# Minibinder mutations against a Thalassolituus SH3b domain-containing protein

The target is an SH3b domain-containing protein from Thalassolituus.

Target sequence: MPVVAFSQHLKATIVAVLLNTLVLLWTSTAQAEIEYVRLHKGPGAAYPIVFEVSSDHVMDPIAVRGDWLLLSDGRKQGWLPLSELHLVKSVSVAQMWQLRNDARPSDWRLELNWNSESALGFGAVIPLHDQDLFGRYTVSDHGAFGWSIGEVGLTRQIGSILNFQVLGSAALGVGSEYGGSNHWNSDTDEIVPLALVSAEVVWAAERYLDVALRVGTNISLDSDMVNHSSVSLAWKLRL

Starting minibinder sequence: SLLGRFIFAAVVFFLLAFPRGGARAGAIVLAGFLIVFYINYDDFFNPDAYKKFPRYQEYKKRKEKKEKQ

The two are predicted to dock like this:
């Protein structure tokens, strides 16, 4: 069985799976429901819920205290945790980004990315006090040649404007490359330690979806000091 | 081809401009996939395309260096 036919079937299968996943995400996110937002008397979970309003209801943010936001419609006001801010449709995506950046609350994010080296990556982002911790696994497989990188690192915000955020990242990781021979793939993969740095512009496209354009490079931590650069498009789902 | 580029650009523009609500999120993800697919187009249809990547060329150089040693 030719290696070329197998590699093309794998890529077609990956594309088909990704497109089917997109359709499922589309239909799931297109489901229209009226949601209610519970507002508290004060900025804390111990405070009683005093109002329940429709997510369509127009509310303006007027104060922030800790992880809590005070919302008002001019007649009623109440406190909402920032983790529930996505339920308030009247707050624009740009306001949501600004409020989240100022309060430093971050949800966990799952990442899917695809880069200029035809490599697919998966990752998770875990919020910490001052920075985000992330893990990422990136793989490219062409049958006769392939590679993978696992990385763990930290990301911090360099700046923001409206619903755009500029991030810088540094990571450590390991990489593996392989090449097959026509029989007995006797080439042993070498696991090479890597240092990785990247920068990205994150577009807050929807309340639960960020899109990032990332430029990054990795360098081997061996005597050869081999580097490789890539441009990636990443989709981040906020949990 | 020029026509194919125009059609691709029109599809991406449509996906970014017109869907609303929850469908907008799906459309944005699809538009991104189409862009990256177009950038990597040769890799999906040319089995030797991987030989152009600098990462493969460096890998090959390292293997040749080890064979001489």
């Amino acid at each position: 069985m030719p290696v070329v036919a197998f590699s093309q079937h794998l890529k077609a299968t990956i594309v088909a799976v990704l497109l089917n996943t997109l359709v499922l995400l589309w239909t799931s996110t297109a489901q229209a429901e009226i949601e209610y937002v519970r507002l508290h008397k004060g900025p804390g979970a111990a405070y009683p819920i005093v109002f329940e309003v429709s997510s369509d209801h127009v509310m303006d943010p007027i104060a922030v205290r800790g992880d809590w936001l005070l919302l008002s419609d001019g007649r009623k006001q109440g406190w909402l945790p920032l983790s529930e801010l996505h339920l308030v449709k009247s707050v624009s995506v740009a306001q949501m980004w600004q409020l989240r950046n100022d309060a430093r609350p971050s949800d966990w994010r799952l990442e899917l990315n695809w880069n200029s080296e035809s490599a697919l990556g998966f990752g998770a982002v875990i919020p910490l006090h001052d920075q985000d911790l992330f893990g990422r696994y990136t793989v490219s497989d062409h049958g006769a040649f392939g590679w993978s990188i696992g990385e763990v690192g930290l990301t911090r915000q360099i700046g923001s404007i409206l619903n755009f955020q500029v991030l810088g990242s540094a990571a450590l990781g390991v990489g593996s490359e392989y090449g097959g021979s026509n029989h007995w793939n006797s080439d042993t993969d070498e696991i090479v330690p890597l240092a990785l740095v990247s920068a990205e512009v994150v577009w807050a496209a929807e309340r639960y979806l960020d899109v990032a354009l990332r430029v990054g490079t990795n360098i081997s931590l061996d005597s050869d000091m081999v580097n490789h650069s890539s441009v990636s498009l990443a989709w981040k789902l906020r949990l | 081809s020029l026509l194919g580029r125009f059609i691709f650009a029109a599809v991406v523009f449509f996906l970014l401009a017109f869907p609303r609500g929850g469908a907008r999120a799906g459309a944005i993800v699809l538009a991104g996939f189409l862009i990256v697919f177009y950038i990597n187009y040769d890799d999906f249809f040319n089995p030797d395309a991987y030989k152009k990547f600098p990462r493969y060329q460096e890998y090959k150089k390292r293997k040749e260096k080890k064979e001489k040693q």

All structures and binding effects described here come from computational prediction, and none has been measured.

## 1. Gly22His

Variant Gly22His is predicted to bind about as well as the starting design. Binder Gly22, in a loop, only grazes target Tyr208, while histidine reaches target Ala30. The new contact brings no evident benefit, so the starting design remains the parent sequence.

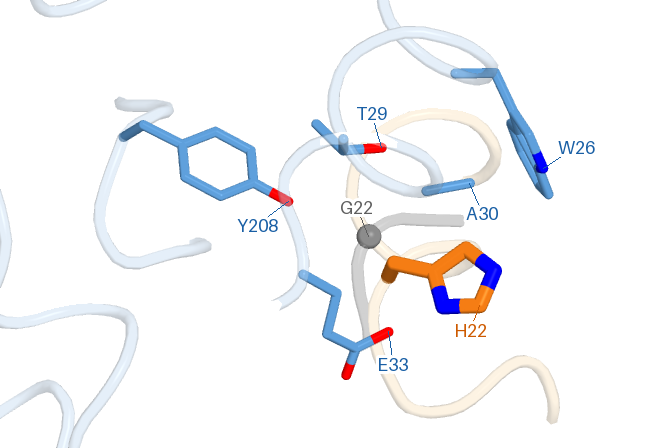
Gly22His, with the old residue in gray, the new side chain in orange and target residues, including Ala30 and Tyr208, in blue. These views use one predicted model apiece and draw its polar contacts as dashes; the text follows the consensus of the predictions, so the two can differ.

## 2. Arg55Met

Arg55Met makes predicted binding weaker. In binder helix 4, Arg55 forms salt bridges with target Glu117 and Glu177 and rests against Trp147 and His228. Methionine keeps the ring contacts and reaches target Phe145 and Met225, but it is uncharged. The binder also shifts, and its Arg24 and Asn40 lose hydrogen bonds to the target backbone. Extra packing apparently cannot replace the salt bridges, and the mutation is dropped.

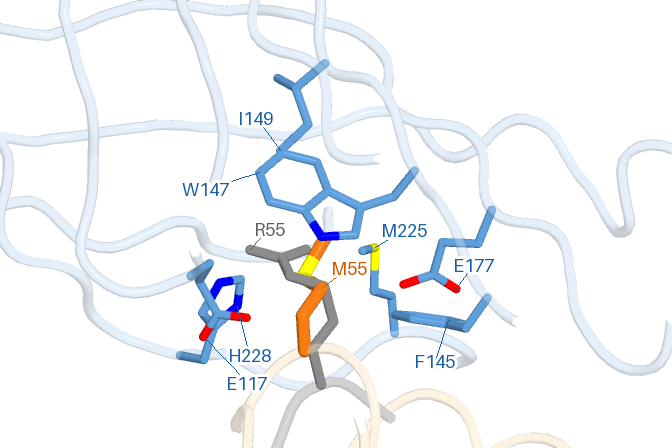
Arg55Met among target Glu117, Phe145, Trp147, Glu177, Met225 and His228.

## 3. Tyr50Phe

If Tyr50Phe is introduced into the binder, binding is expected to stay about the same. Although the pose shifts, either ring at this helix 3 position lies against target His142, Ala144 and Phe145. This suggests that the tyrosine hydroxyl contributes little. The parent sequence keeps Tyr50.

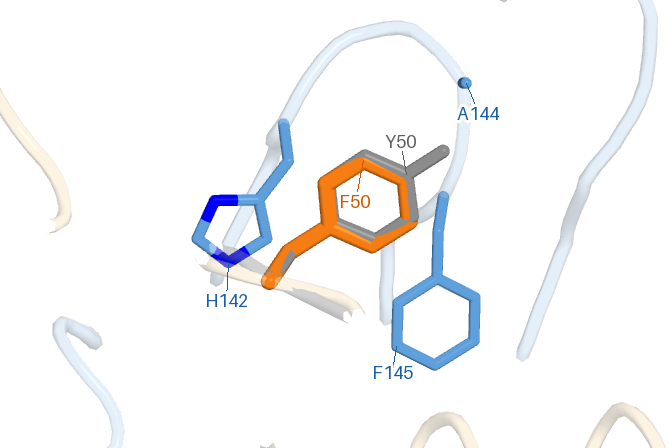
Tyr50Phe beside target His142, Ala144 and Phe145.

## 4. Arg55Leu

The predicted affinity of the Arg55Leu candidate comes out far behind that of the parent sequence. Leucine is short, branched and neutral, so it cannot reproduce arginine's salt bridges to target Glu117 and Glu177. That loss is a likely cause, but the complex is too uncertain to show what leucine touches. Arg55 stays.

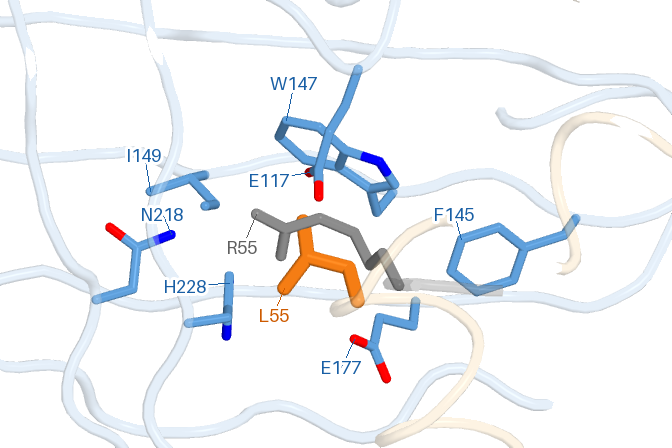
Arg55Leu with target Glu117, Trp147, Glu177 and His228.

## 5. Ala25Leu

The modelled interface after Ala25Leu is plausibly as stable as before. In binder helix 2, alanine touches target Tyr208, whereas leucine meets Glu206 and Leu209. Meanwhile, binder Arg24 loses its hydrogen bond to the backbone of target Ala205, and binder Ile28 leaves target Trp203. Gains and losses may cancel, and the mutation is not kept.

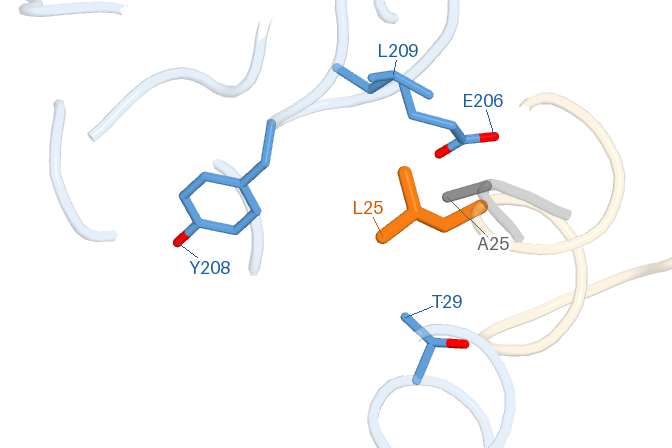
Ala25Leu near target Glu206, Tyr208 and Leu209.

## 6. Tyr56Ile

For Tyr56Ile, computed affinity is lower than for the parent sequence. Both side chains contact target Phe145 from binder helix 4, but a flat aromatic ring may suit that partner better than branched isoleucine. The pose also shifts, separating binder Tyr50 from target Ala144. Although binder Arg55 gains a hydrogen bond to target Asn218, it does not appear to compensate. Tyr56 is retained.

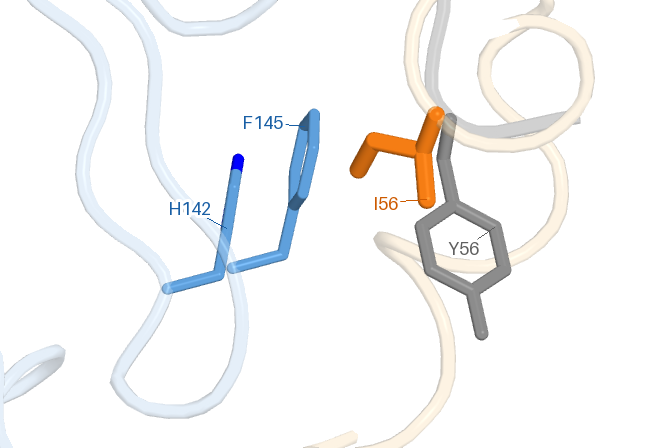
Tyr56Ile beside target His142 and Phe145.

## 7. Arg55Asn

Variant Arg55Asn is predicted to be a severely compromised binder. No reliable bound arrangement emerges, so its contacts are unknown. Asparagine is polar but lacks the reach and charge that link arginine to target Glu117 and Glu177. Taken with methionine and leucine, it suggests that this site needs a long, positive side chain. The candidate is discarded.

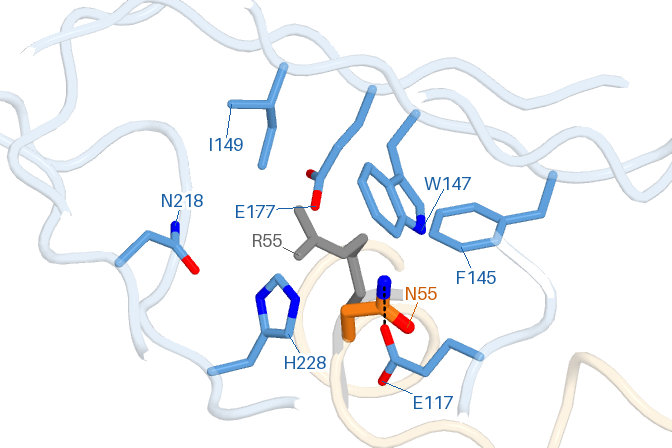
Arg55Asn with target Glu117, Trp147, Glu177 and Asn218.

## 8. Gly32Phe

Gly32Phe weakens modelled binding. Glycine in binder helix 2 makes only glancing contact with target Leu233 and Trp235, while phenylalanine presses against Val211 and Leu233. The binder moves and picks up contacts elsewhere, but its Val36 leaves target Leu233 and its Asn40 loses a hydrogen bond to the backbone of target Asn115. The bulky ring may disturb how the helix sits, and Gly32 stays.

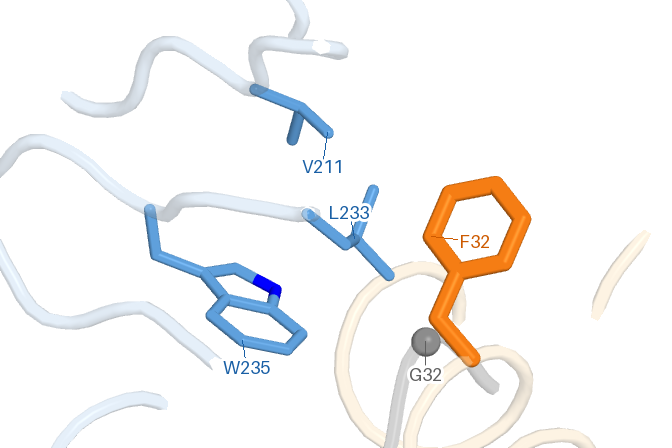
Gly32Phe next to target Val211, Leu233 and Trp235.

## 9. Tyr59His

With Tyr59His in the binder, binding is expected to remain much the same. Histidine preserves this helix 4 position's contacts with target Phe145, Glu177 and Tyr178. It exchanges a hydrogen bond to the backbone of target Gly179 for one to Glu177, apparently an even trade between polar rings. The parent sequence is unchanged.

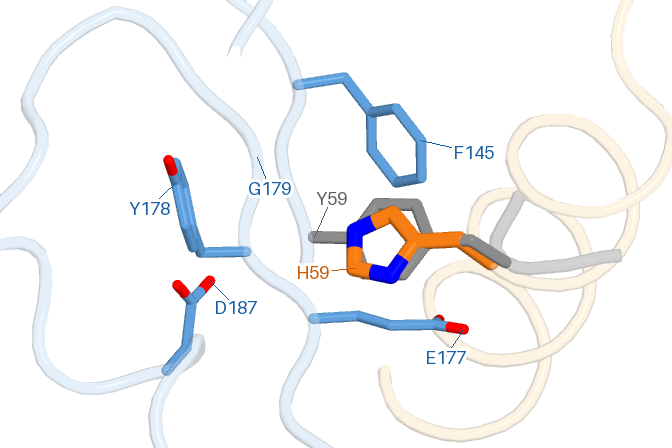
Tyr59His among target Phe145, Glu177, Tyr178 and Gly179.

## 10. Val12Ile

Set against the parent sequence, Val12Ile comes out about even in predicted affinity. The pose shifts, but neither residue at this helix 1 position touches the target consistently. The extra carbon probably has nothing to engage, and the mutation is set aside.

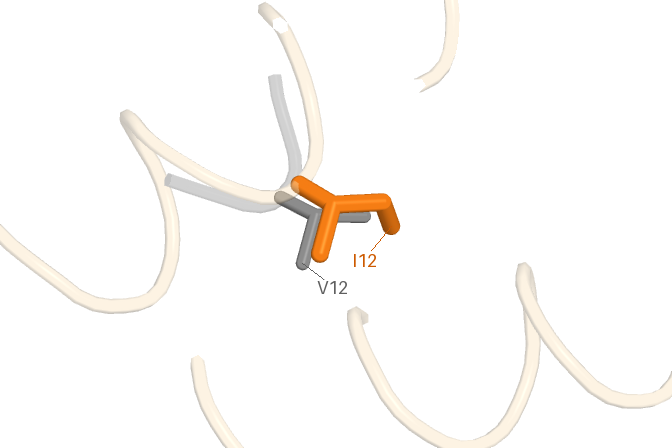
Val12Ile, with no target residue close enough to be drawn.

## 11. Phe53His

The modelled interface after Phe53His is plausibly more stable. Binder Phe53, in the loop before helix 4, lies against target Glu117 and His142. Histidine keeps only the Glu117 contact, the pose shifts, and binder Asp43 loses its hydrogen bond to target His142. A smaller, polar ring may be a better neighbour for glutamate, but the contacts alone do not explain the gain. This candidate becomes the parent sequence.

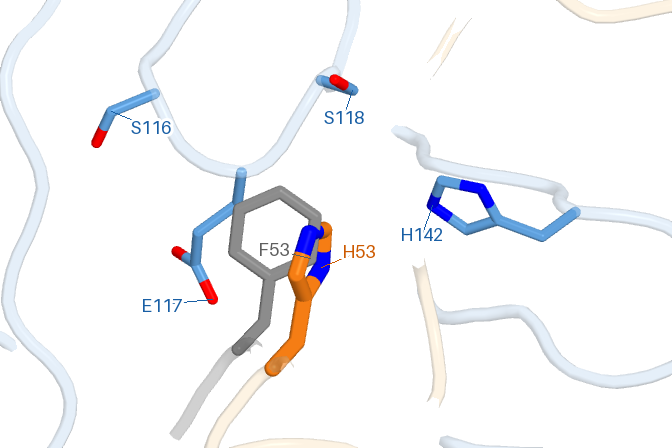
Phe53His near target Ser116, Glu117, Ser118 and His142.

## 12. Leu16Val

For Leu16Val, computed affinity is similar to that of the new parent sequence. Leucine in binder helix 1 brushes target Leu110 and Leu237, while valine settles against Leu237. Either hydrophobic side chain seems adequate beside this nonpolar patch, and Leu16 is kept.

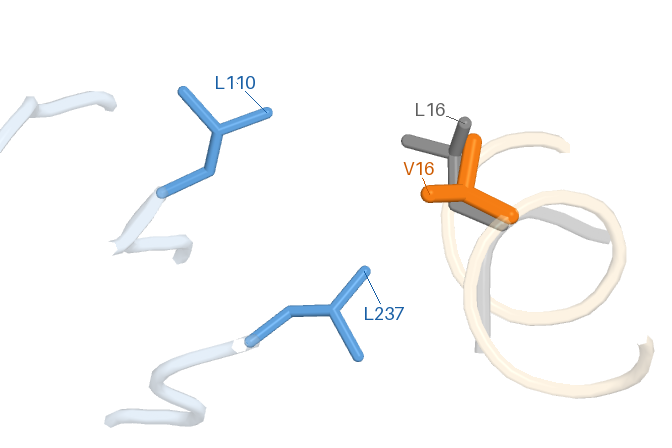
Leu16Val beside target Leu110 and Leu237.

## 13. Leu30Ala

Variant Leu30Ala is predicted to be roughly equivalent to the parent sequence. Leucine in binder helix 2 scarcely reaches target Leu19, and alanine has no lasting target contact. Such a marginal interaction probably costs little to remove. The mutation is not carried forward.

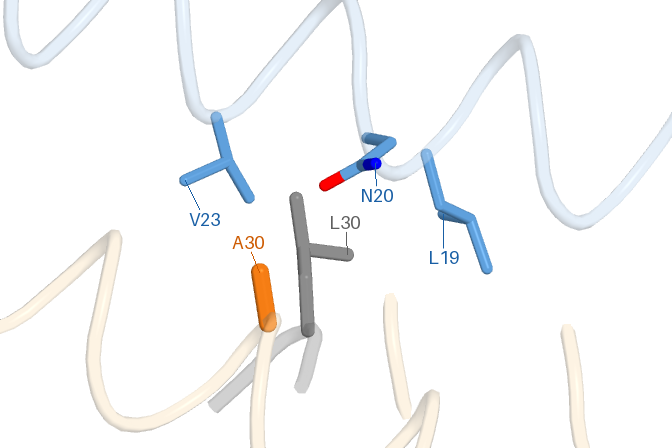
Leu30Ala with target Leu19, Asn20 and Val23.

## 14. Lys66His

Lys66His makes computed binding weaker. Lysine in binder helix 4 forms a salt bridge with target Glu190. Histidine, shorter and mostly neutral, holds no persistent contact, and the binder shifts. Losing the charge pair is the likely cause, and Lys66 stays.

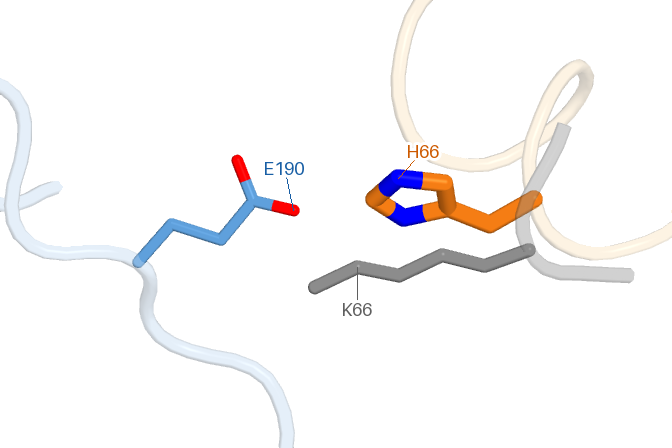
Lys66His with target Glu190.

## 15. Pro19Phe

If Pro19Phe is introduced, binding is predicted to improve greatly. Neither residue at this helix 1 position makes sustained contact with the target, so the effect appears indirect. Binder Ala9, Ala25 and Asn40 gain contacts with target Leu112, Leu209 and Trp114, respectively, while binder Val36 loses target Leu233.

Proline lacks the backbone amide hydrogen used in helical hydrogen bonding, so replacing it may let helix 1 and its neighbour seat better. Whether phenylalanine itself matters is untested. The mutation joins Phe53His in the parent sequence.

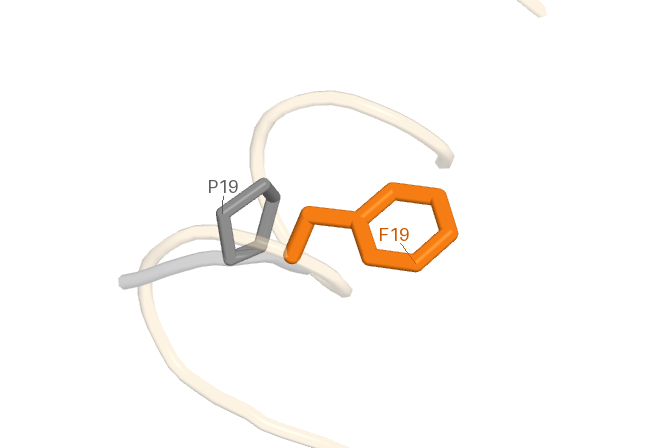
Pro19Phe, with the old binder laid onto the new pose and no target residue close enough to be drawn.

## 16. Arg20Val

The predicted affinity of Arg20Val falls behind that of the parent sequence. From binder helix 1, arginine lies along target Tyr208 and Leu237 and hydrogen-bonds to the backbone of Arg238 and Leu239. Valine keeps the packing but loses those bonds, which probably explains the decline. New contacts from binder Arg55 to target Asn218 and from binder Arg62 to target Met225 seem insufficient to offset it. Arg20 is retained.

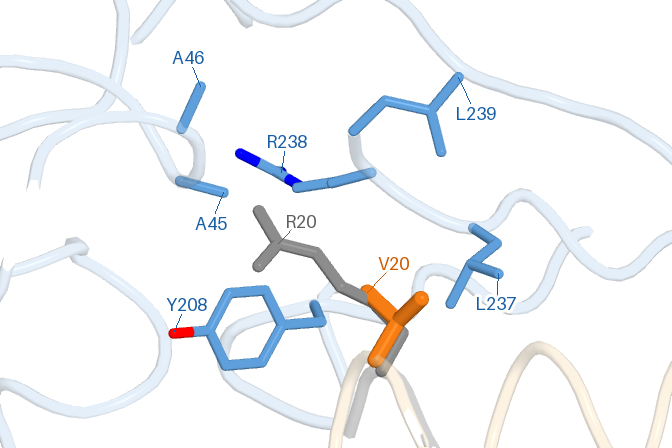
Arg20Val near target Tyr208, Leu237, Arg238 and Leu239.

## The final design and what the target wants

The best design carries Pro19Phe+Phe53His. It is predicted to bind far better than the starting design, and its interface is modelled with confidence.

Final minibinder sequence: SLLGRFIFAAVVFFLLAFFRGGARAGAIVLAGFLIVFYINYDDFFNPDAYKKHPRYQEYKKRKEKKEKQ

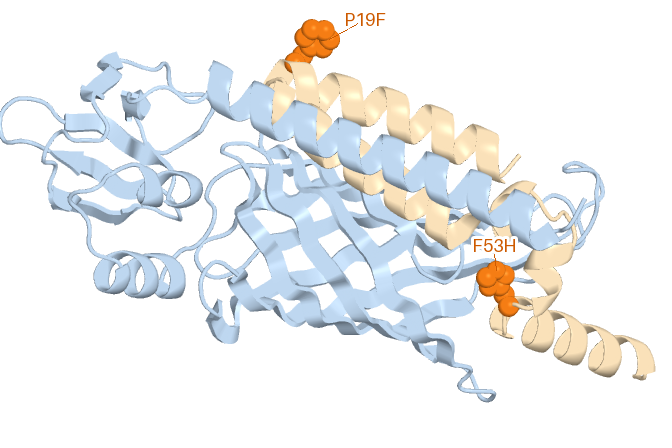
The final complex, with the target in pale blue, the binder in pale orange and the Pro19Phe+Phe53His side chains as orange spheres.

The predictions favor long, positive side chains on binder helix 4, facing the target's acidic residues. Arg55, which bridges target Glu117 and Glu177, is the most sensitive position tried. Binder Arg62 pairs with target Glu177 and Asp189, and binder Lys63 with Asp187 and Asp189. Lysine is also preferred to histidine at binder position 66, although its salt bridge is not among the final contacts.

Around target Phe145, the models favor rings at binder positions 50, 56 and 59, tolerating phenylalanine at 50 and histidine at 59. Beside target Glu117, they prefer histidine to phenylalanine at binder position 53.

On the target's strands, nonpolar binder residues Phe6, Ala9, Phe13, Val29, Phe33, Val36 and Phe44 cover a surface that includes Leu112, Trp114, Leu209 and Trp235, though no mutation tests them directly. Hydrogen bonds accompany this packing, from binder Arg20 to the target's terminal backbone and from binder Asn40 and Asp43 to target Ser118. The largest predicted gain comes from phenylalanine in place of binder Pro19, which is outside the direct contacts.

The predictions argue against neutral replacements for binder Arg55, giving up the hydrogen bonds of Arg20, replacing the ring of Tyr56 with isoleucine, and putting a bulky side chain at Gly32.